# Mutating a nanobody against a DUF2147 domain-containing protein

Target, a DUF2147 domain-containing protein from Alphaproteobacteria: MRWLTVLLGLSLASAAWAEVDVPRDAACLLVVDGAEVIRGTCKFTPIDRDGSFTISGLNGKYFAYVLVGRPGRAEGFWNGTAYAGKAHYPLGDLYREDACWVNDRASVCAW

Starting nanobody, numbered sequentially along the chain: EVQLVESGGGVVQPGGSLRLSCVASRITYNLDAMAWYRQTPGNQRDWLATILSRRIKEYADSVKGRFTVSRDNAKNTVYLQMNSLRPEDTALYYCRDLKRDYWGQGTLVTVSS

Predicted starting complex, target first:
Amino acid sequence: MRWLTVLLGLSLASAAWAEVDVPRDAACLLVVDGAEVIRGTCKFTPIDRDGSFTISGLNGKYFAYVLVGRPGRAEGFWNGTAYAGKAHYPLGDLYREDACWVNDRASVCAW
Amino acid sequence: EVQLVESGGGVVQPGGSLRLSCVASRITYNLDAMAWYRQTPGNQRDWLATILSRRIKEYADSVKGRFTVSRDNAKNTVYLQMNSLRPEDTALYYCRDLKRDYWGQGTLVTVSS
């Protein structure tokens, strides 16, 4: 709900998001186990035309992937430790809620 | 309902090379974001490499510089090229579909003199 002030916007913003592998500024939220590890301006990079993407905080501490396997369902991964350069730690199976991908453990949002 | 099938495992001498392949059992299932793992008895599966796109590849420190992950879209196949193999690389190697969390059954690599 409150995550959602800026849609995907962006739907079209989606024209800009159609450009795979091109990072752009966005507003992001990454919550893991109750901790907000990214909040605010971030880099958002589409990975594929299926809605898969990465977000990374501008301070270089944390980043995450959302890998969409089916409409409304994705697998999440993150770097787990500040400044780690590899995002293989699982966030688990996520489902879409507006601008966010969520489960009991994590929220991964981009506006 | 989709099975991933690894192949290319075998016995090789230290310093040798192997190329592992991962394919889907159905020709209509396109491999996409993929990762490789390995497992020794009594241990958890260790992550080795991830390929999300042509530009996004990541490697565990233990294999960086020796292993290369790649994808041939025309053959719908993901590879793990393993060079400079060591006895500690002996393990069962798995590919994983990261978008749907499917795993293969594994291919055994043994590195011994």
């Amino acid at each position: 709900m409150r995550w959602l002030t800026v849609l995907l916007g962006l739907s079209l913003a989606s024209a800009a998001w159609a450009e795979v592998d091109v990072p752009r500024d966005a507003a992001c939220l990454l919550v893991v186990d109750g901790a907000e590890v990214i909040r605010g301006t971030c880099k958002f990079t589409p990975i594929d035309r299926d809605g898969s993407f990465t977000i990374s905080g501008l301070n270089g501490k944390y980043f995450a992937y959302v890998l969409v396997g089916r409409p409304g369902r994705a697998e999440g991964f993150w770097n787990g430790t500040a400044y780690a350069g590899k995002a293989h730690y699982p966030l688990g199976d996520l489902y879409r809620e507006d601008a966010c991908w969520v489960n009991d453990r994590a929220s991964v949002c981009a506006w | 309902e989709v099975q991933l099938v690894e192949s290319g495992g075998g016995v090789v001498q230290p310093g040798g090379s192997l190329r592992l392949s991962c394919v889907a059992s159905r020709i209509t299932y396109n491999l996409d974001a993929m990762a490789w793992y390995r497992q020794t008895p009594g241990n958890q599966r260790d992550w080795l490499a991830t390929i999300l796109s042509r530009r996004i590849k990541e490697y565990a420190d233990s294999v960086k510089g020796r292993f290369t992950v790649s994808r041939d879209n025309a053959k719908n196949t993901v590879y793990l090229q393993m060079n400079s193999l060591r006895p500690e690389d002996t393990a069962l190697y798995y590919c994983r579909d990261l978008k749907r969390d499917y795993w293969g059954q594994g291919t055994l690599v043994t590195v011994s003199s």

All structures and effects on binding described here are model predictions, and none has been measured in an assay.

Step 1. The binder's Arg96, in CDR3, only grazes the target's Phe77. How does Arg96Glu compare with the starting design, the first baseline? Result: It comes out far behind in the prediction, and the baseline is unchanged. The model cannot place the variant on the target with confidence. So light a contact hardly explains the loss, though reversing the charge may disturb CDR3 or its surroundings.

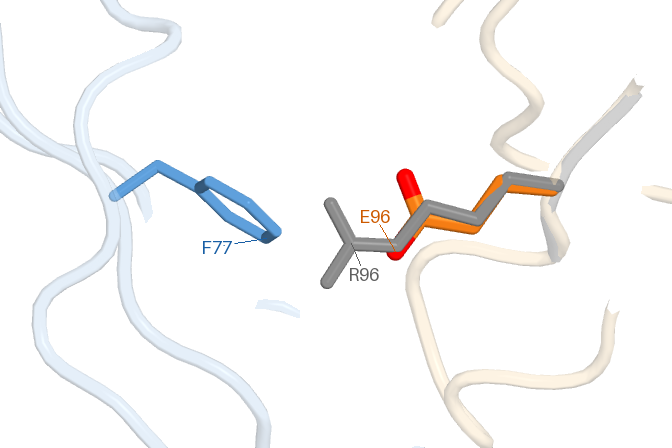
Arg96Glu, laid onto the baseline's pose near the target's Phe77, with the old side chain in gray, the new one in orange and target residues in blue. Throughout, dashed lines are the polar contacts of just the one model drawn; the text goes by what most predictions agree on, which may be fewer bonds.

Step 2. In CDR1, the binder's Asp32 sits close to the target's Asp48 and Asp50, which share its negative charge. What does Asp32Lys do? Result: Predicted affinity is higher, and the variant becomes the baseline. Lys32 forms a salt bridge with the target's Asp48, while the binder's Arg100 loses a hydrogen bond to the backbone of the target's Gly69. Turning repulsion into attraction at this acidic loop probably outweighs that loss.

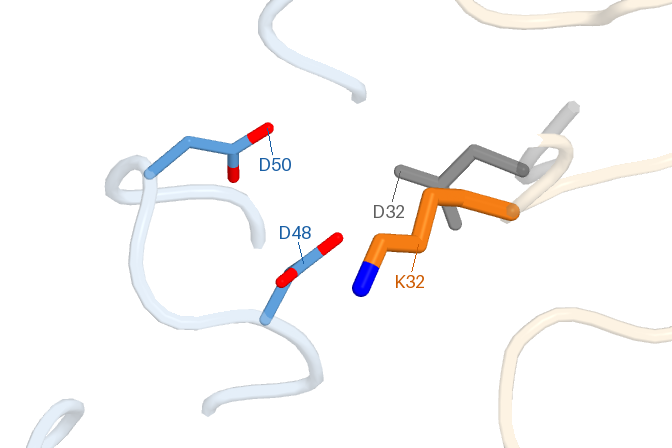
Asp32Lys with the target's Asp48 and Asp50.

Step 3. The binder's Arg54, in CDR2, brushes the target's Asp21, and its Asp101, in CDR3, brushes the target's Glu75. How does Arg54Ala + Asp101Asn fare? Result: The pair is predicted to stabilize the complex, and both mutations join the baseline. Ala54 has no lasting contact with the target, and Asn101 still only skims Glu75. Removing a negative charge near that glutamate may help, but neither mutation is tried alone, so the credit cannot be assigned.

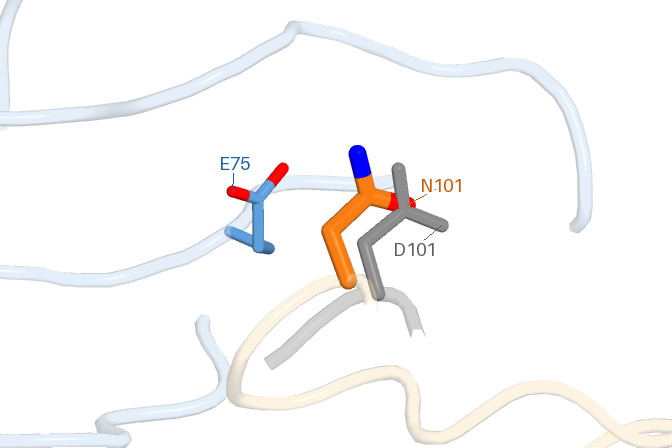
Asp101Asn with the target's Glu75.

Step 4. The binder's Glu58, in CDR2, lies against the target's Tyr65 and Lys86 and hydrogen-bonds to Tyr65 and the backbone of Ala87. What follows from Glu58Pro? Result: Predicted affinity is much lower, so Glu58 stays. Pro58 just reaches the target's Gly85. The binder's Tyr37 and Leu98 gain contact with the target's His88, but its Asp61 loses a salt bridge with the target's Lys86, and its Arg96 and Leu98 leave the target's Phe77. Proline cannot supply glutamate's side-chain hydrogen bonds, and the interface appears to shift without them.

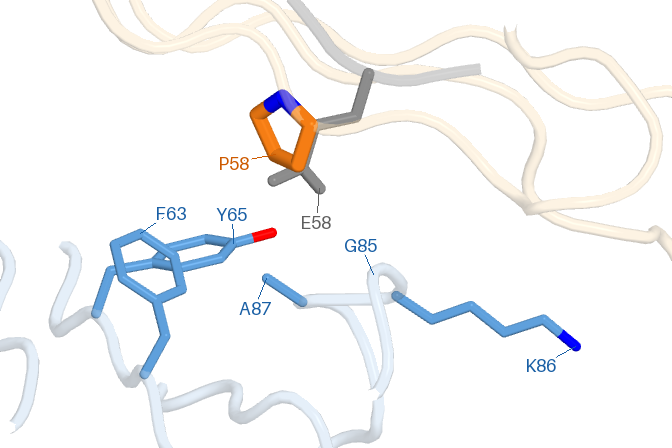
Glu58Pro with the target's Phe63, Tyr65, Gly85, Lys86 and Ala87.

Step 5. The binder's Arg55, in CDR2, rests against the target's Asp21, while its Leu98, in CDR3, meets the target's Leu67 and Phe77. Where does Arg55Lys + Leu98His land? Result: It falls far behind in the prediction and is dropped. No reliable binding pose emerges. Lysine keeps the positive charge, whereas histidine puts a polar ring against hydrophobic side chains, so Leu98His is the likelier cause, although this step does not separate the two.

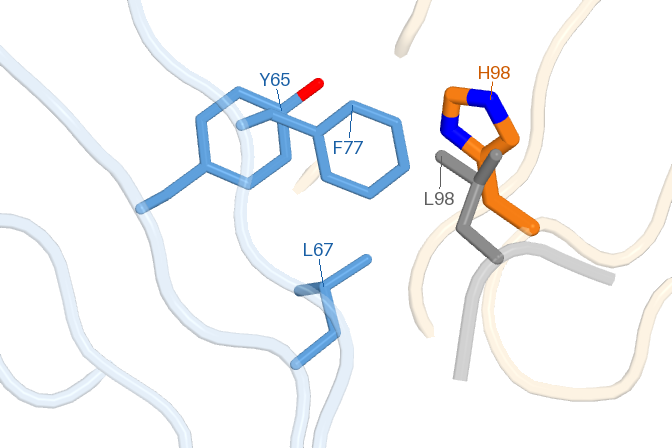
Leu98His with the target's Tyr65, Leu67 and Phe77.

Step 6. The binder's Arg96 now lies against the target's Phe77. Its Arg100, also in CDR3, touches the target's Gly69 and sits near the like-charged Arg70 of the target. What is the effect of Arg96Asn + Arg100Asn? Result: The pair is predicted to destabilize the complex greatly, and both arginines stay. Asn96 makes no steady contact, and Asn100 only grazes Gly69. The shorter side chains seem to give up more in packing than they gain by easing repulsion, though each one's share is unknown.

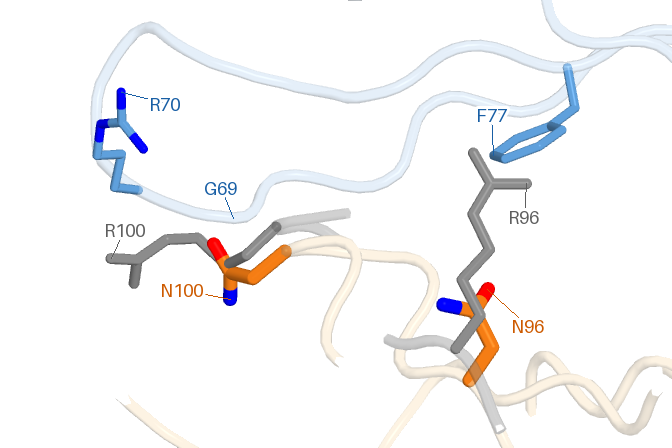
Arg96Asn and Arg100Asn with the target's Gly69, Arg70 and Phe77.

Step 7. In CDR2, the binder's Leu52 nestles against the target's Ile47, Tyr65 and Leu67, and its Arg55 touches the target's Asp21. How does Leu52Phe + Arg55Tyr compare? Result: Predicted affinity is far lower, and the baseline holds. The model finds no dependable way to dock the variant. Phenylalanine is hydrophobic but may be too bulky for leucine's place, and tyrosine removes a positive charge near Asp21. Either mutation could contribute.

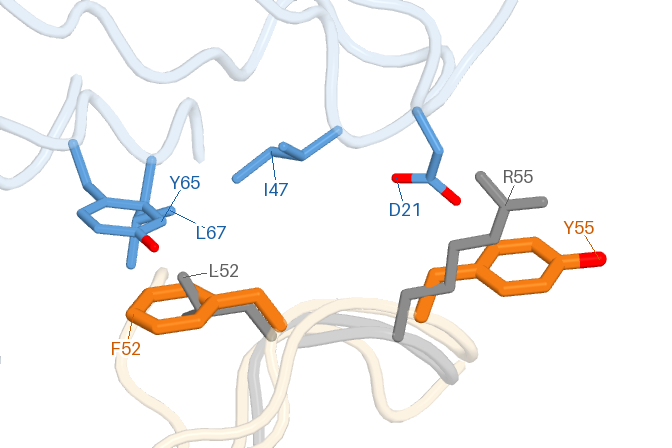
Leu52Phe and Arg55Tyr with the target's Asp21, Ile47, Tyr65 and Leu67.

Step 8. The binder's Ser53, in CDR2, makes only faint contact with the target's Asp21 and Ile47. What does Ser53Asp do? Result: The variant comes out far behind in the prediction and is discarded. Asp53 places a negative charge beside the target's Asp21, and the binder's Leu52 loses contact with the target's Ile47. The binder's Arg55 gains a salt bridge with Asp21, but this apparently cannot offset the repulsion and lost packing.

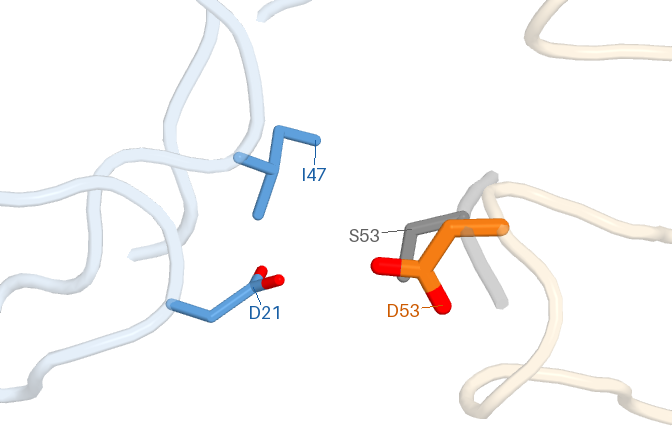
Ser53Asp with the target's Asp21 and Ile47.

Step 9. The binder's Leu98 sits against the target's Leu67 and Phe77. What happens with Leu98Lys? Result: The mutation is predicted to destabilize the complex severely, so Leu98 remains. The variant's position on the target is uncertain. A charged amine is probably costly to bury against these nonpolar strand residues. Because this is the only mutation in the step, it shows that a change at position 98 can be enough for a large predicted loss.

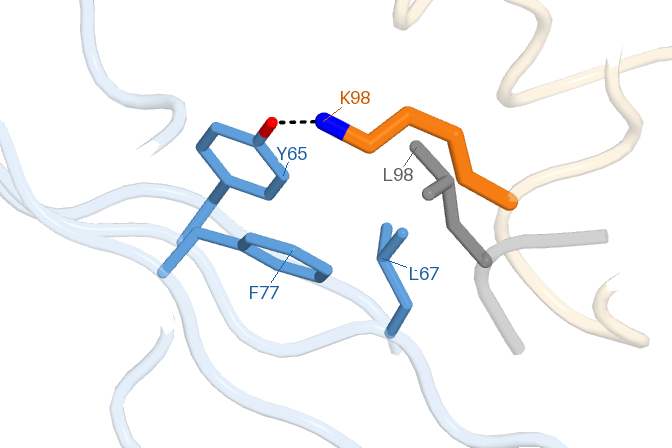
Leu98Lys with the target's Tyr65, Leu67 and Phe77.

Step 10. The binder's Leu52 contacts the target's Ile47, Tyr65 and Leu67, and its Arg96 contacts the target's Phe77. How does Leu52Ile + Arg96Tyr fare? Result: Predicted affinity is much lower, and neither mutation is kept. The model settles on no trustworthy pose. Isoleucine branches closer to the backbone than leucine and may fit differently. However, every replacement of Arg96 so far has accompanied a large predicted loss, so position 52 cannot be singled out.

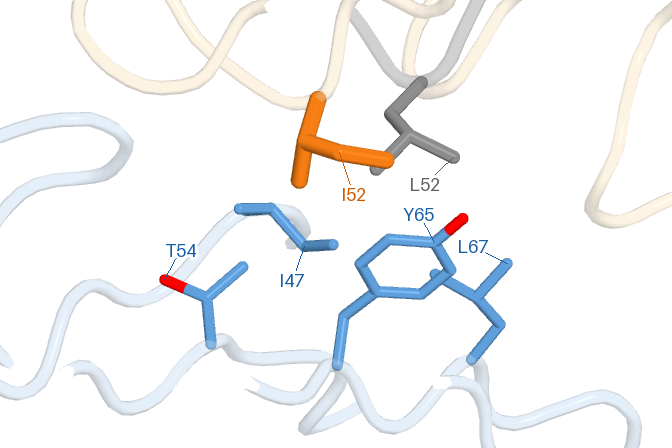
Leu52Ile with the target's Ile47, Thr54, Tyr65 and Leu67.

Step 11. The binder's Ala33, in CDR1, lies against the target's Leu67. Where does Ala33Val land? Result: It comes out behind in the prediction, and Ala33 stays. Val33 still meets the target's Leu67, but the binder's Leu52 loses its own contact with that residue, and the binder's Arg96 parts from the target's Phe77. The larger, branched side chain may act as a wedge that displaces neighboring contacts.

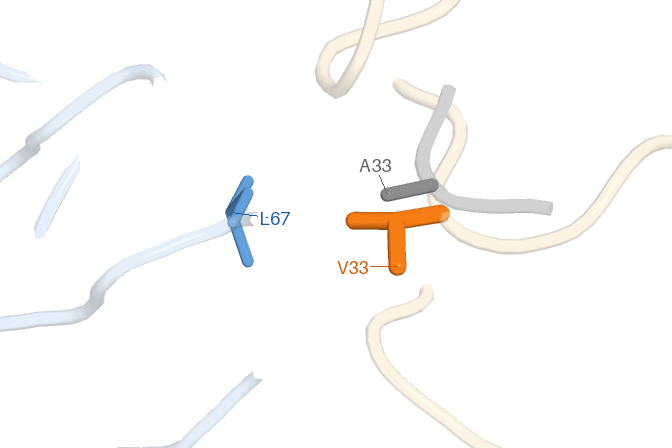
Ala33Val with the target's Leu67.

Step 12. The binder's Ser53 lightly touches the target's Asp21 and Ile47. What is the effect of Ser53Asn? Result: The variant comes out ahead in the prediction and becomes the baseline. Asn53 hydrogen-bonds to the target's Asp21 and to the backbone of its Ile47. The binder's Arg55 gains a salt bridge with Asp21, while its Ala33 draws back from the target's Leu67. Asparagine is about the size of the aspartate in step 8, so the difference probably lies in its neutral amide, which can donate hydrogen bonds without repelling Asp21.

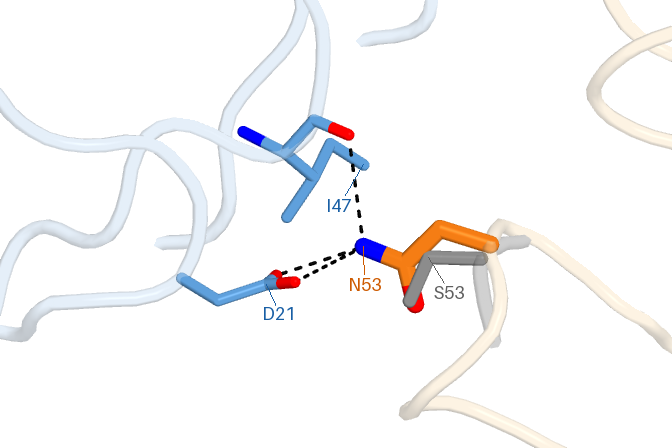
Ser53Asn with the target's Asp21 and Ile47.

Step 13. The binder's Leu52 rests on the target's Ile47, Tyr65 and Leu67, and its Asn101 skims the target's Glu75. What follows from Leu52Gln + Asn101Gly? Result: The pair is predicted to destabilize the complex strongly and is set aside. The model cannot say confidently how the variant would sit. Glutamine brings a polar group to a largely hydrophobic patch, and glycine may loosen CDR3, but their effects are not separated.

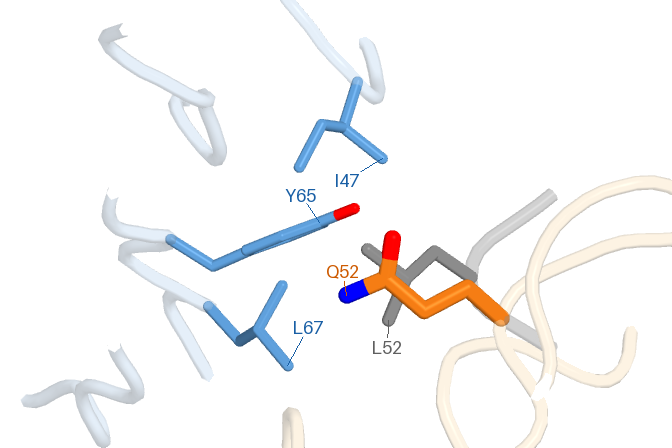
Leu52Gln with the target's Ile47, Tyr65 and Leu67.

Step 14. The binder's Thr28, in CDR1, has no steady contact with the target. What does Thr28Asp do? Result: Predicted affinity is about the same, and the baseline keeps Thr28. Asp28 makes no lasting contact either. The position seems to lie outside the interface, where an added negative charge matters little.

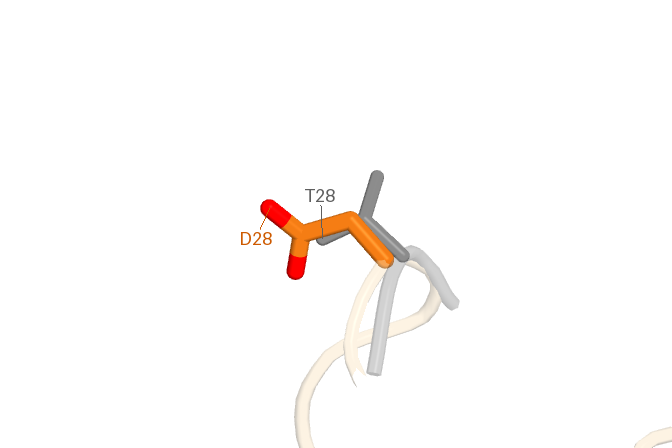
Thr28Asp, with no target residue close enough to be drawn.

Step 15. The binder's Arg100 lies against the target's Gly69 and Arg70, despite sharing the latter's positive charge. How does Arg100Tyr compare? Result: Predicted affinity is lower, so Arg100 is retained. Tyr100 touches the target's Gly69 and hydrogen-bonds to its backbone, but no longer rests on Arg70, and the binder's Arg96 loses contact with the target's Phe77. The lost packing may cost more than the new bond and the relief from repulsion provide.

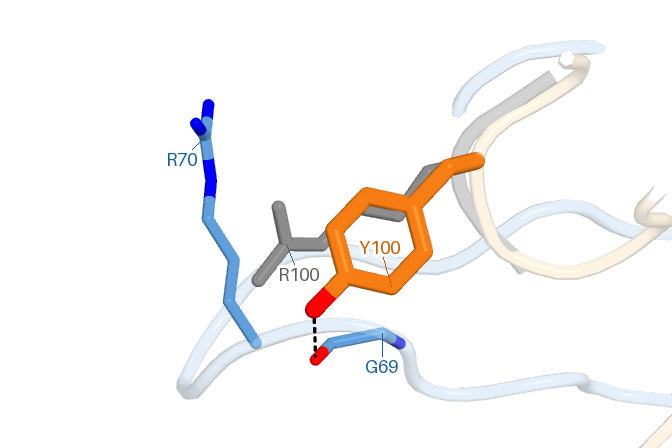
Arg100Tyr with the target's Gly69 and Arg70.

Step 16. The binder's Arg55 now both touches the target's Asp21 and forms a salt bridge with it. What happens with Arg55Ser? Result: The variant comes out roughly level in the prediction, and the baseline keeps Arg55. Ser55 hydrogen-bonds to the target's Asp21, which seems an adequate substitute for the salt bridge. This tolerance suggests, without proving it, that the mutations at positions 98 and 52 drove the losses in steps 5 and 7.

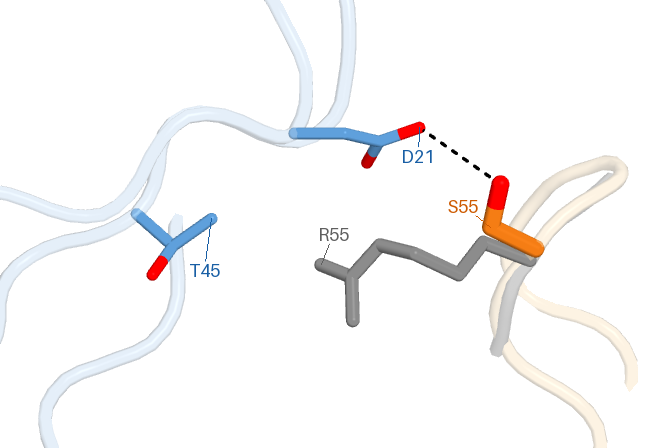
Arg55Ser with the target's Asp21 and Thr45.

Step 17. The binder's Leu52 contacts the target's Ile47, Tyr65 and Leu67, and its Tyr59, also in CDR2, hydrogen-bonds through its backbone to the target's Lys86. How does Leu52Arg + Tyr59Arg fare? Result: It comes out far behind in the prediction, leaving the baseline as it is. No convincing pose is found. A long, charged side chain probably suits the hydrophobic patch poorly. Arginine at position 59 could in principle keep the backbone bond, but it may add repulsion near Lys86, so both mutations remain suspects.

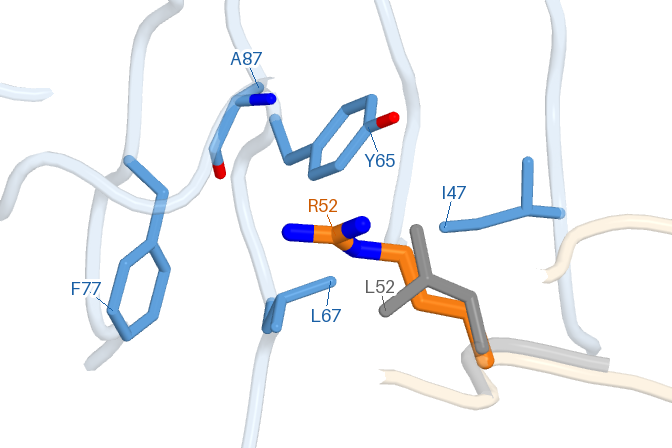
Leu52Arg, laid onto the baseline's pose, with the target's Ile47, Tyr65, Leu67, Phe77 and Ala87.

Step 18. The binder's Glu58 hydrogen-bonds to the target's Tyr65 and Ala87 backbone while lying against Tyr65 and Lys86. What is the effect of Glu58Val? Result: Predicted affinity is far lower, and Glu58 stays. The model cannot position the variant reliably. Valine lacks proline's backbone ring yet also does badly, which points to the loss of glutamate's reach and hydrogen-bonding carboxylate as the shared cause.

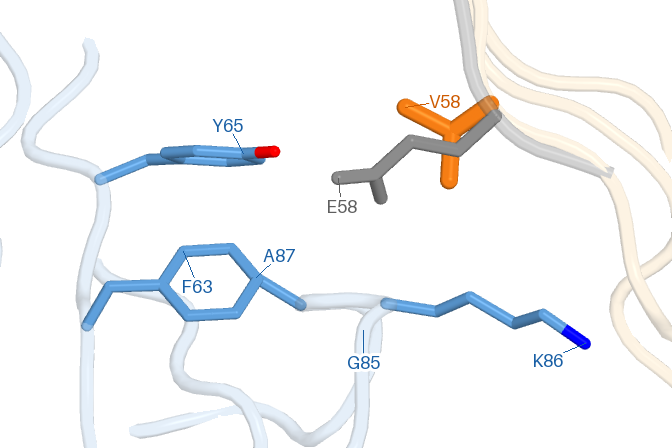
Glu58Val, laid onto the baseline's pose, with the target's Phe63, Tyr65, Gly85, Lys86 and Ala87.

Step 19. With Asn53 in the baseline, the binder's Ala33 only grazes the target's Leu67. What does Ala33Val do in this setting? Result: It is predicted to destabilize the complex greatly and is not kept. Val33 makes fuller contact with the target's Leu67, but the binder's Tyr59 loses its backbone hydrogen bond to the target's Lys86. As in step 11, extra bulk here seems to disturb the fit elsewhere.

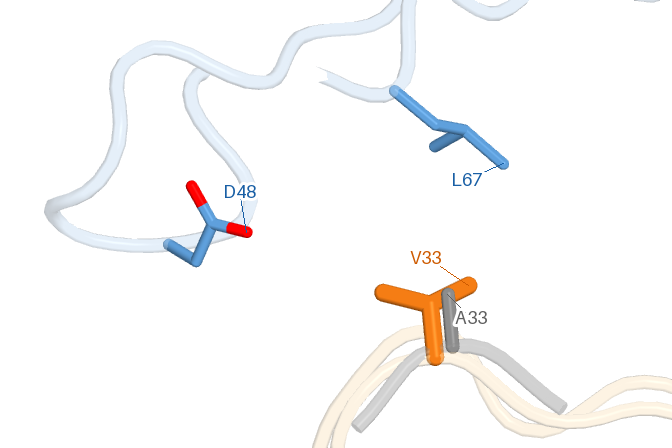
Ala33Val with the target's Asp48 and Leu67.

The best design overall is the baseline from step 12, carrying Asp32Lys + Ser53Asn + Arg54Ala + Asp101Asn. It comes out far ahead of the starting nanobody in the prediction, and its interface is modelled with confidence.

Final nanobody: EVQLVESGGGVVQPGGSLRLSCVASRITYNLKAMAWYRQTPGNQRDWLATILNARIKEYADSVKGRFTVSRDNAKNTVYLQMNSLRPEDTALYYCRDLKRNYWGQGTLVTVSS

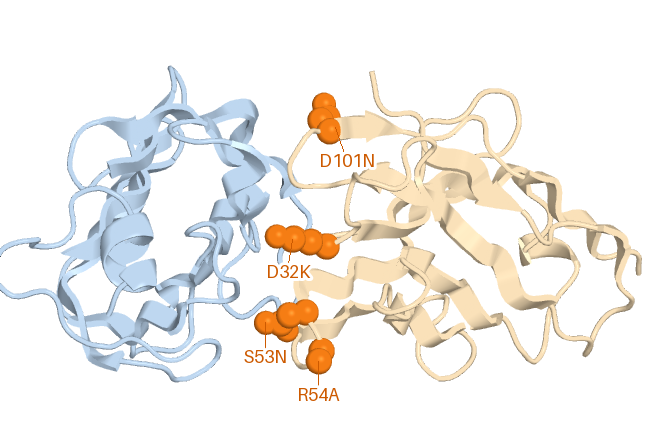
The whole final complex, with the target in pale blue, the binder in pale orange and the side chains that differ from the start as orange spheres.

Against this target, the predictions favor a closely fitted hydrophobic center with polar contacts around it. The binder's Leu52 and Leu98 cover the target's Ile47, Tyr65, Leu67 and Phe77, and a small alanine at binder position 33 appears to leave them room. Every variant that replaces either leucine does much worse in the model, although Leu52 is never mutated alone. Binder position 58 favors glutamate, which hydrogen-bonds to the target's Tyr65 and Ala87 backbone. Arginine is preferred at binder positions 96 and 100, against the target's Phe77 and its Gly69 and Arg70, respectively. The binder's Trp47, Tyr59 and Asp61 hold the target's loop around Lys86, though none is tested by itself.

The target's acidic loops favor positive or hydrogen-bond-donating partners. In the final model, the binder's Lys32 pairs with the target's Asp50, and its untested Lys99 pairs with both Asp48 and Asp50. Beside the target's Asp21, binder position 53 favors asparagine, while position 55 accepts arginine or serine. The predictions argue against acidic side chains at binder positions 32, 53 and 96, charge in the hydrophobic center, added bulk at position 33, and nonpolar replacements for Glu58.